Scientist: The target is a Streptomyces nucleoside deaminase: MWLAIEQARRNPEWPFGAVIVDTRTGEVLGSGVNTGDDSPLLHGEVVAMNDYVRRQGNQGWADTTLYTTGEPCSMCMSAMAWANLRRVVWASSIDDIRRTGVIQIDLTARQVAASARSFYKPVLLLGGVLADHTNHLFREAQRLRESLPDASGVQHG

The starting design is a 64-residue minibinder: QLTPEEVFEILMELLPTRDDFVEVAEELGLDVDDVAEINDDGELVFSLTESQLRRIAKRALEKQ

A model of the two together, with the target as the first chain:
């Protein structure tokens, strides 16, 4: 989780950081942070998954764990379901992030995984890991955004 | 301090069957449906918080 938090620090206004590791060894196989200024698809989890594919190819997902600073939104969780990424660990919940002022789709990672149960076979969906640290990051991010308003209308996540 | 991943591995060693997990969750007053699901292959899918994970693991150790 600490490495996902380090990724998140690269975007203080949108501190959604993720890493993908080998579950057995802990080796970092991909990493990313929200780059929503480049594309609304580029959430931290998606950036990390794209980096993983670049490094490892489109294979081996079932032997990895994805760590992310925020509970995956329905877009990112669906991407993990398509990849059969079996272990997902997050810090701040969707509700925690929404309470800081960030717009969130009202659909939990568990609900998305359940909707994909015919093909997606996760082992572990684990929340709340270091949530006190990441909740602080999201609160500080909201303060930064309020001081420097963005007129683009693009939603980040 | 054990990482949440290390705690999960220990839990899987202590509660190797679905019925063992259900028993411990019920003893803690947890609804099993709030912390796990059964996939189409009959396997447990764990969906829980770190706090719930540590509570279940602690109870499982007490039963040794």
């Amino acid at each position: 989780m600490w490495l996902a938090i380090e990724q998140a620090r690269r975007n203080p206004e949108w501190p959604f950081g993720a890493v993908i590791v080998d579950t057995r060894t802990g080796e970092v196989l991909g990493s990313g942070v929200n780059t929503g200024d480049d594309s609304p698809l580029l959430h931290g989890e998606v950036v990390a998954m794209n980096d993983y594919v670049r490094r490892q190819g489109n294979q081996g997902w079932a032997d990895t764990t994805l760590y992310t600073t925020g509970e995956p939104c329905s877009m990112c969780m669906s991407a993990m379901a398509w990849a059969n990424l079996r272990r997902v660990v997050w810090a701040s919940s969707i509700d925690d992030i929404r309470r800081t002022g960030v717009i969130q789709i009202d659909l939990t990672a568990r609900q998305v995984a359940a909707s994909a149960r015919s093909f997606y076979k996760p082992v572990l969906l684990l929340g709340g890991v270091l949530a006190d640290h990441t909740n602080h990051l999201f609160r500080e991010a909201q303060r930064l955004r309020e001081s420097l308003p963005d007129a683009s209308g693009v939603q980040h996540g | 301090q054990l990482t949440p991943e290390e705690v999960f591995e220990i839990l899987m060693e202590l509660l190797p069957t679905r019925d063992d997990f259900v028993e411990v969750a019920e003893e803690l007053g947890l609804d099993v449906d709030d912390v796990a699901e059964i996939n189409d292959d009959g396997e447990l899918v764990f969906s829980l918080t770190e706090s719930q994970l540590r509570r279940i693991a602690k109870r499982a150790l007490e039963k040794q």

How does it sit?

Colleague: Every structure and binding verdict here comes from computation rather than experiment. The binder's second strand pairs, backbone to backbone, with target Val123 through Gly127. Its first and third helices cover target Leu124, Leu126 and Val129, while its Glu37, Asp40 and Asp41 form salt bridges with target Arg110, Arg117 and Lys121.

Scientist: That is our first reference. Binder Val35, in a loop, grazes target Arg110, and Leu48, on the second strand, makes backbone hydrogen bonds with target Leu125 and Gly127. What would you expect from Val35Ile with Leu48Lys?

Colleague: Much weaker predicted binding, so both are dropped. No reliable bound arrangement emerges. A charge beside the target's leucines may be costly, but either mutation could be responsible.

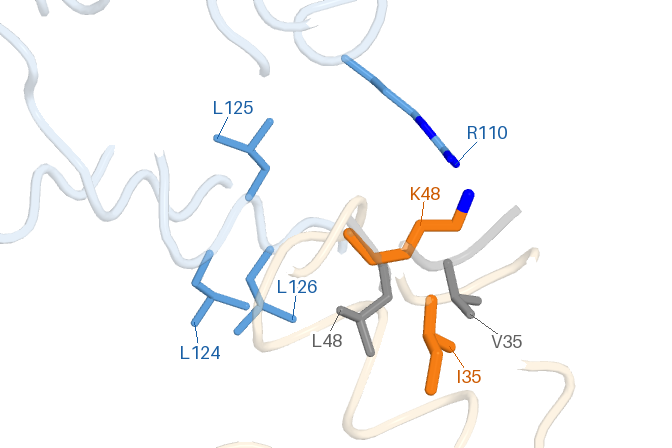
Leu48Lys and Val35Ile overlaid on the reference pose, with old side chains gray, new ones orange, and target Arg110, Leu124, Leu125 and Leu126 blue. Throughout, dashed lines are the polar contacts of just the one model drawn; the text goes by what most predictions agree on, which may be fewer bonds.

Scientist: Does Leu48Tyr alone, at that same strand-pairing position, reduce the binder's hold?

Colleague: Yes, the predicted hold is greatly reduced, and leucine stays. The binder cannot be placed with confidence. Tyrosine offers the same backbone groups, so its bulky, polar-tipped ring probably fits badly.

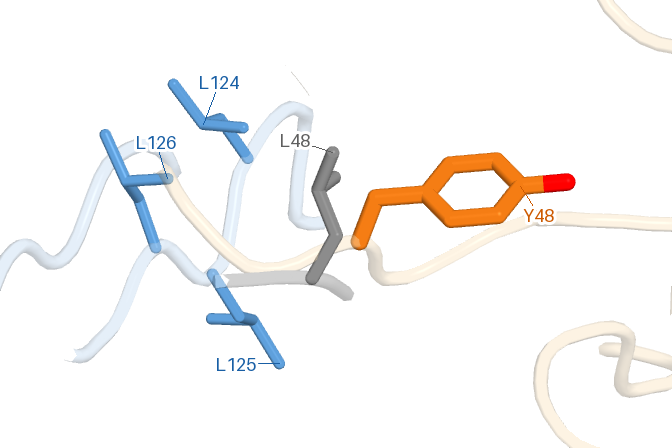
Leu48Tyr overlaid on the reference pose, beside target Leu124, Leu125 and Leu126.

Scientist: Binder Glu5, in the first helix, rests against target Tyr67 and hydrogen-bonds to it. On the second strand, Thr49 brushes target Leu126 and Gly127. How does Glu5Ile with Thr49Ser alter the interaction?

Colleague: The computed interaction is about the same, so the reference stands. Ile5 only skims target residues including Tyr67 and Leu124, and Ser49 keeps threonine's light contacts. The hydrogen bond seems dispensable, unless the mutations offset each other.

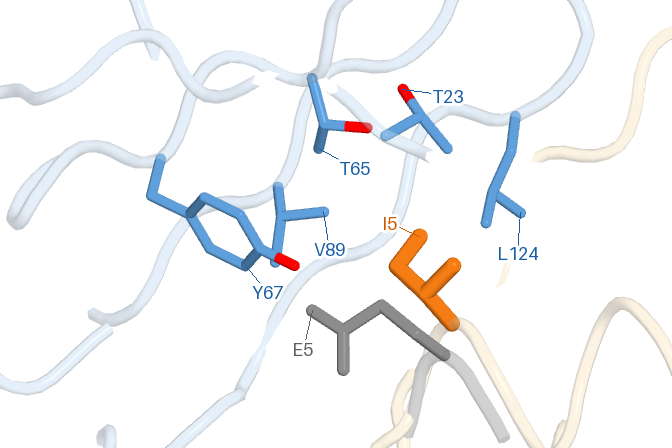
Glu5Ile among target Thr23, Thr65, Tyr67, Val89 and Leu124.

Scientist: Binder Glu50, in the third helix, shares a backbone hydrogen bond with target Gly127 and lies against Val129. Does Glu50Leu do anything at all?

Colleague: Yes, it sharply weakens predicted binding and is discarded. There is no dependable pose to inspect. Perhaps glutamate's charge stabilizes the start of that helix, as acidic residues often do.

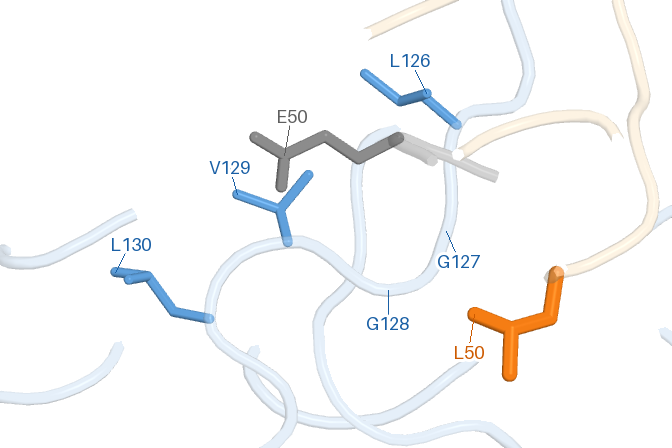
Glu50Leu overlaid on the reference pose, beside target Leu126 through Leu130.

Scientist: In the same helix, Leu53 presses against target Leu126. What is the net effect of Leu53Ala?

Colleague: A large predicted loss, so Leu53 remains. The binder's placement becomes uncertain. Alanine is probably too short to cover that hydrophobic target residue, and may also loosen the binder's core.

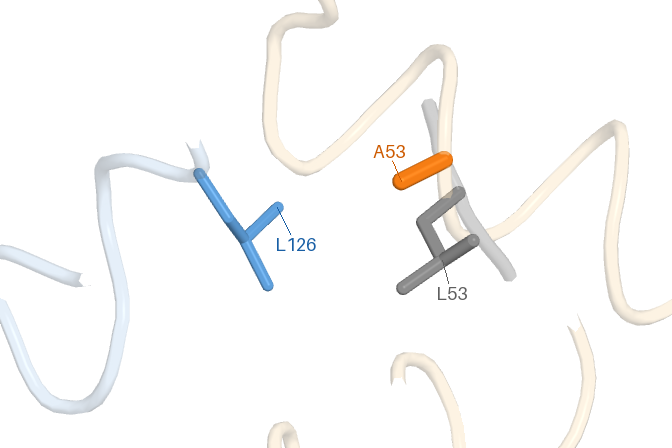
Leu53Ala beside target Leu126.

Scientist: Binder Ser47, on the second strand, contacts target Arg110 and Leu125. What should Ser47Val do?

Colleague: It is expected to strengthen binding, and becomes the reference. Val47 lies against target Arg110 and gains no partner, so contacts don't explain this. Valine's preference for strands may steady the pairing.

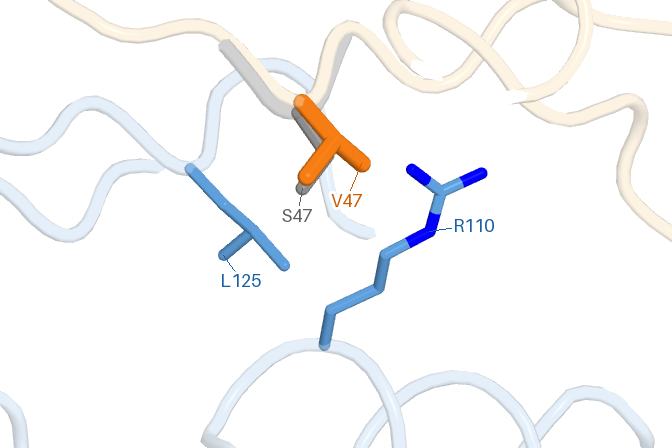
Ser47Val with target Arg110 and Leu125.

Scientist: In this reference, Ile38 on the binder's first strand has no lasting target contact, while Glu50 still meets target Gly127 and Val129. Does Ile38Lys with Glu50Val loosen the hold?

Colleague: Yes, the modelled hold is far weaker, and neither is kept. No convincing pose appears. That echoes Glu50Leu, though this trial cannot separate the two mutations.

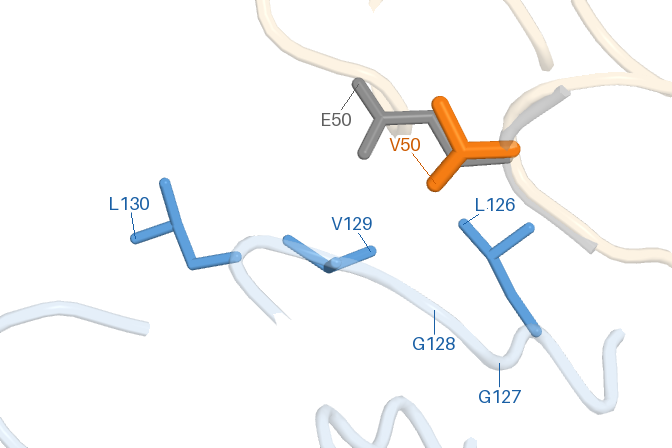
Glu50Val near target Leu126 through Leu130.

Scientist: Back to binder Glu5, bonded to target Tyr67. How does Glu5Met alter the interaction?

Colleague: The predicted interaction is enhanced, and Met5 joins Val47 in the reference. Methionine trades the Tyr67 contacts for packing against target Leu124, and binder Asp40 now also nestles against target Arg117. A long, flexible, nonpolar chain plausibly reaches the leucine better than isoleucine does.

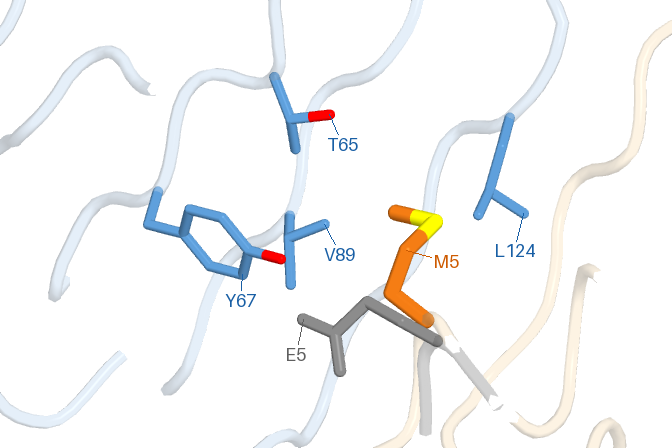
Glu5Met among target Thr65, Tyr67, Val89 and Leu124.

Scientist: With Met5 now resting on target Leu124, does Met5Gln change anything?

Colleague: Yes, computed binding weakens greatly, so methionine stays. Glutamine makes only glancing contacts, including with target Leu124 and Tyr67. Its length is similar, but its polar amide probably suits the leucine poorly.

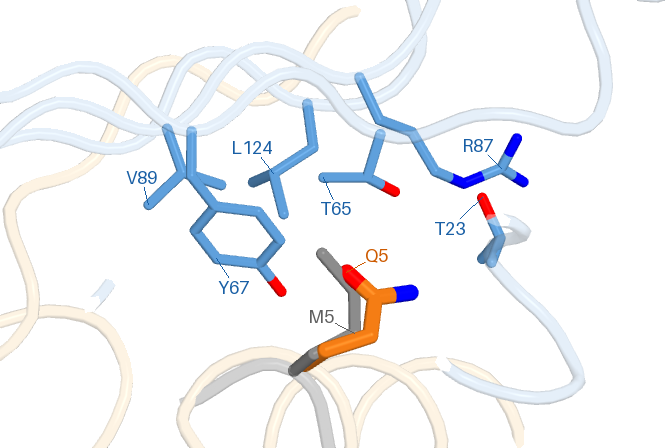
Met5Gln among target Thr23, Thr65, Tyr67, Arg87, Val89 and Leu124.

Scientist: And what is the net effect of Met5Thr, at that same contact?

Colleague: A predicted loss, leaving the reference unchanged. Threonine touches target Tyr67 and restores a hydrogen bond to it, which apparently does not repay the lost packing against Leu124.

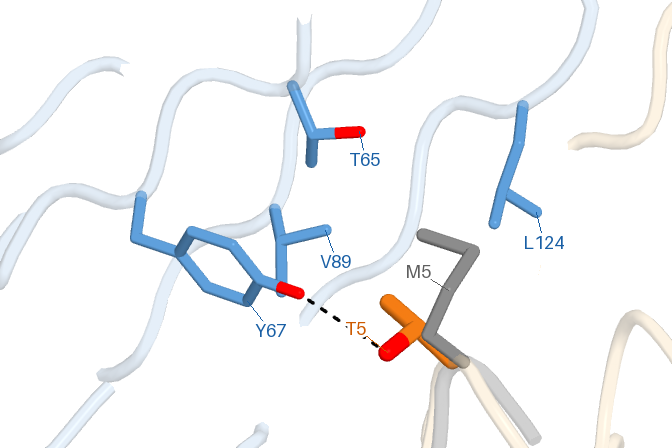
Met5Thr among target Thr65, Tyr67, Val89 and Leu124.

Scientist: Binder Ile38 now hydrogen-bonds through its backbone to target Arg117, and Glu50 retains its contacts with target Gly127 and Val129. What would you expect from Ile38Lys with Glu50Asp?

Colleague: Far weaker predicted binding, so both are rejected. Asp50 keeps glutamate's contacts, whereas Lys38 has no persistent partner. Lysine may be repelled by target Arg117, but the shorter aspartate could also contribute.

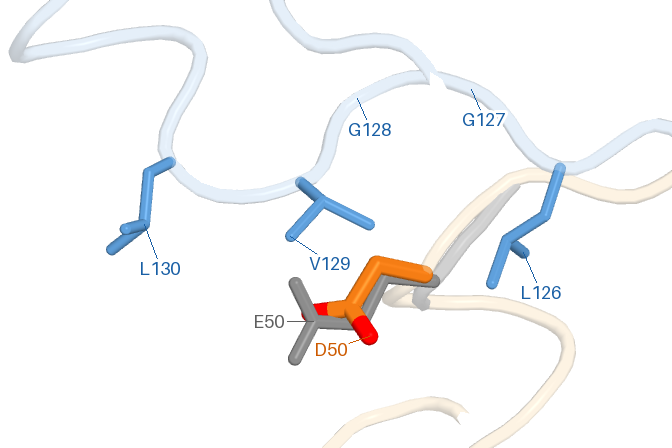
Glu50Asp near target Leu126 through Leu130.

Scientist: Phe8, in the binder's first helix, covers target Val123 and Leu124. Does Phe8Trp reduce the hold?

Colleague: Yes, the predicted hold is reduced, and phenylalanine stays. Trp8 keeps target Leu124 but loses Val123, and binder Phe46 loses its own packing against Leu124. The larger ring probably disturbs a closely fitted cluster.

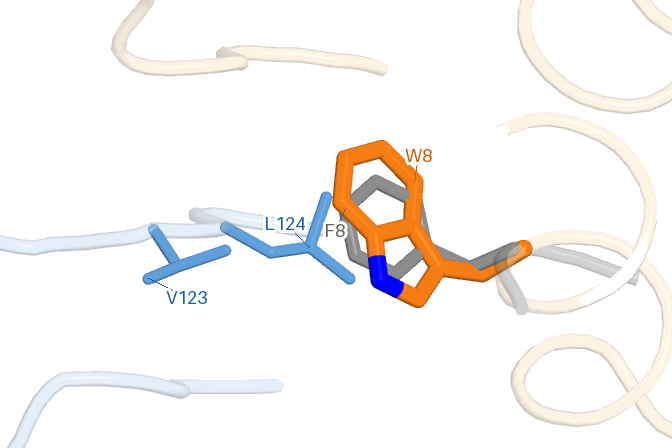
Phe8Trp with target Val123 and Leu124.

Scientist: Binder Leu44, on the second strand, only brushes target Pro122 and Val123. How does Leu44Met alter the interaction?

Colleague: The computed interaction is enhanced, so Met44 enters the reference. It brushes the same residues just as lightly, leaving the gain unexplained by contacts.

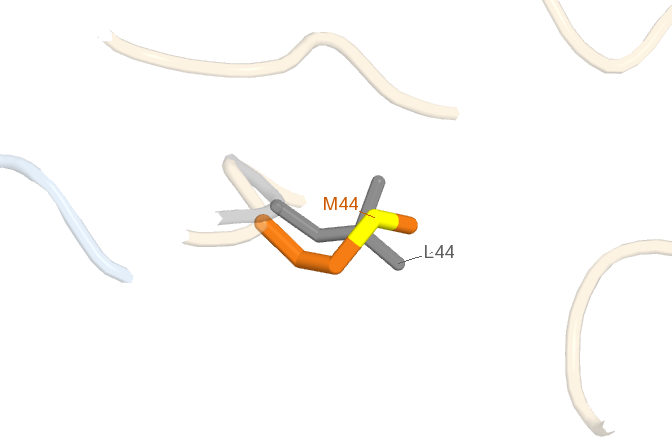
Leu44Met, with no target residue close enough to be drawn.

Scientist: In the binder's first helix, Pro4 sits against target Val129, and Met12 has no consistent target contact. Does Pro4Val with Met12Arg do anything?

Colleague: Yes, it strengthens predicted binding, and both are carried forward. Val4 reaches target Leu126 as well as Val129, while Arg12 finds no regular partner. Wider hydrophobic coverage is a plausible reason, but neither mutation can be credited alone.

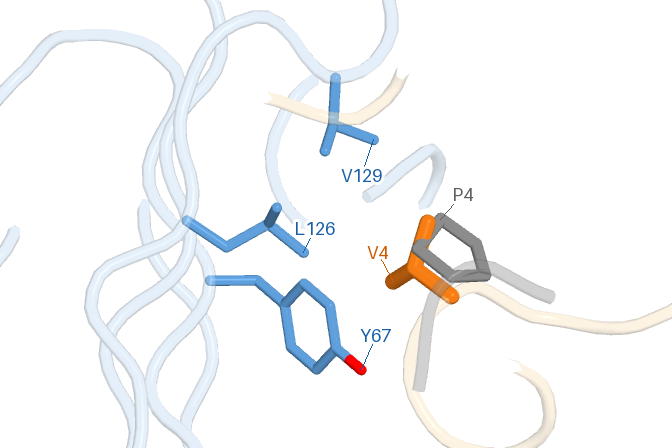
Pro4Val with target Tyr67, Leu126 and Val129.

Scientist: Binder Glu50 still bonds to target Gly127 and leans on Val129. What is the net effect of Glu50Lys?

Colleague: A large predicted loss, so glutamate stays. No trustworthy pose remains. Reversing the charge may unsettle the start of the helix, in keeping with the result for leucine.

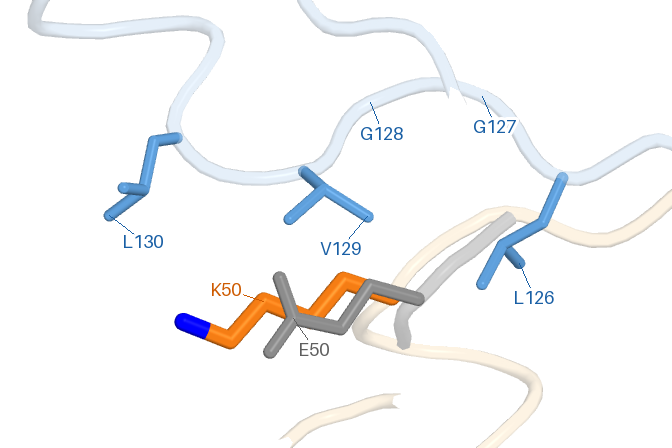
Glu50Lys near target Leu126 through Leu130.

Scientist: Binder Leu48 still pairs with target Leu125 and Gly127. What should Leu48Met do?

Colleague: Probably nothing: predicted binding is about the same, and the reference keeps leucine. The backbone bonds persist. Flexible, nonpolar methionine seems to fit where tyrosine does not.

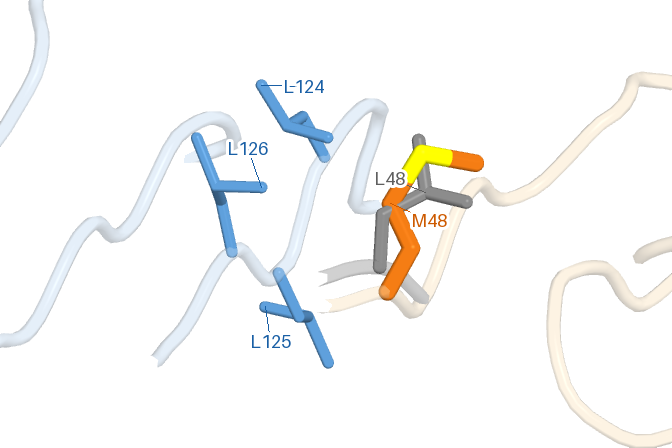
Leu48Met beside target Leu124, Leu125 and Leu126.

Scientist: Which design is best overall?

Colleague: The one carrying Pro4Val, Glu5Met, Met12Arg, Leu44Met and Ser47Val. It has a confidently modelled interface and far better predicted binding than the start. Its sequence is: QLTVMEVFEILRELLPTRDDFVEVAEELGLDVDDVAEINDDGEMVFVLTESQLRRIAKRALEKQ

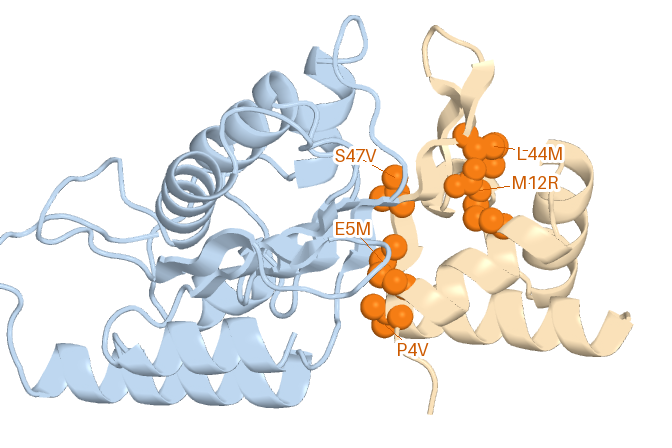
The final complex, with the target pale blue, the binder pale orange and side chains that differ from the start as orange spheres.

Scientist: So what does this target want from a binder?

Colleague: The predictions favor backbone pairing from binder Phe46, Leu48 and Glu50 to target Val123, Leu125 and Gly127, flanked by nonpolar packing from binder Val4, Phe8, Phe46 and Leu53. Acidic side chains at binder positions 37, 40 and 41 meet the target's positive charges, although no trial tests them.

On the binder, they also favor valine at 47, leucine or methionine at 48, glutamate at 50, and methionine at 5 and 44, though neither of those last two is a main contact in the final complex. They disfavor polar residues at 5, larger rings at 8 and 48, alanine at 53, and leucine or lysine at 50. Lysine at 38 or 48 is suspect too, but appears only alongside another mutation.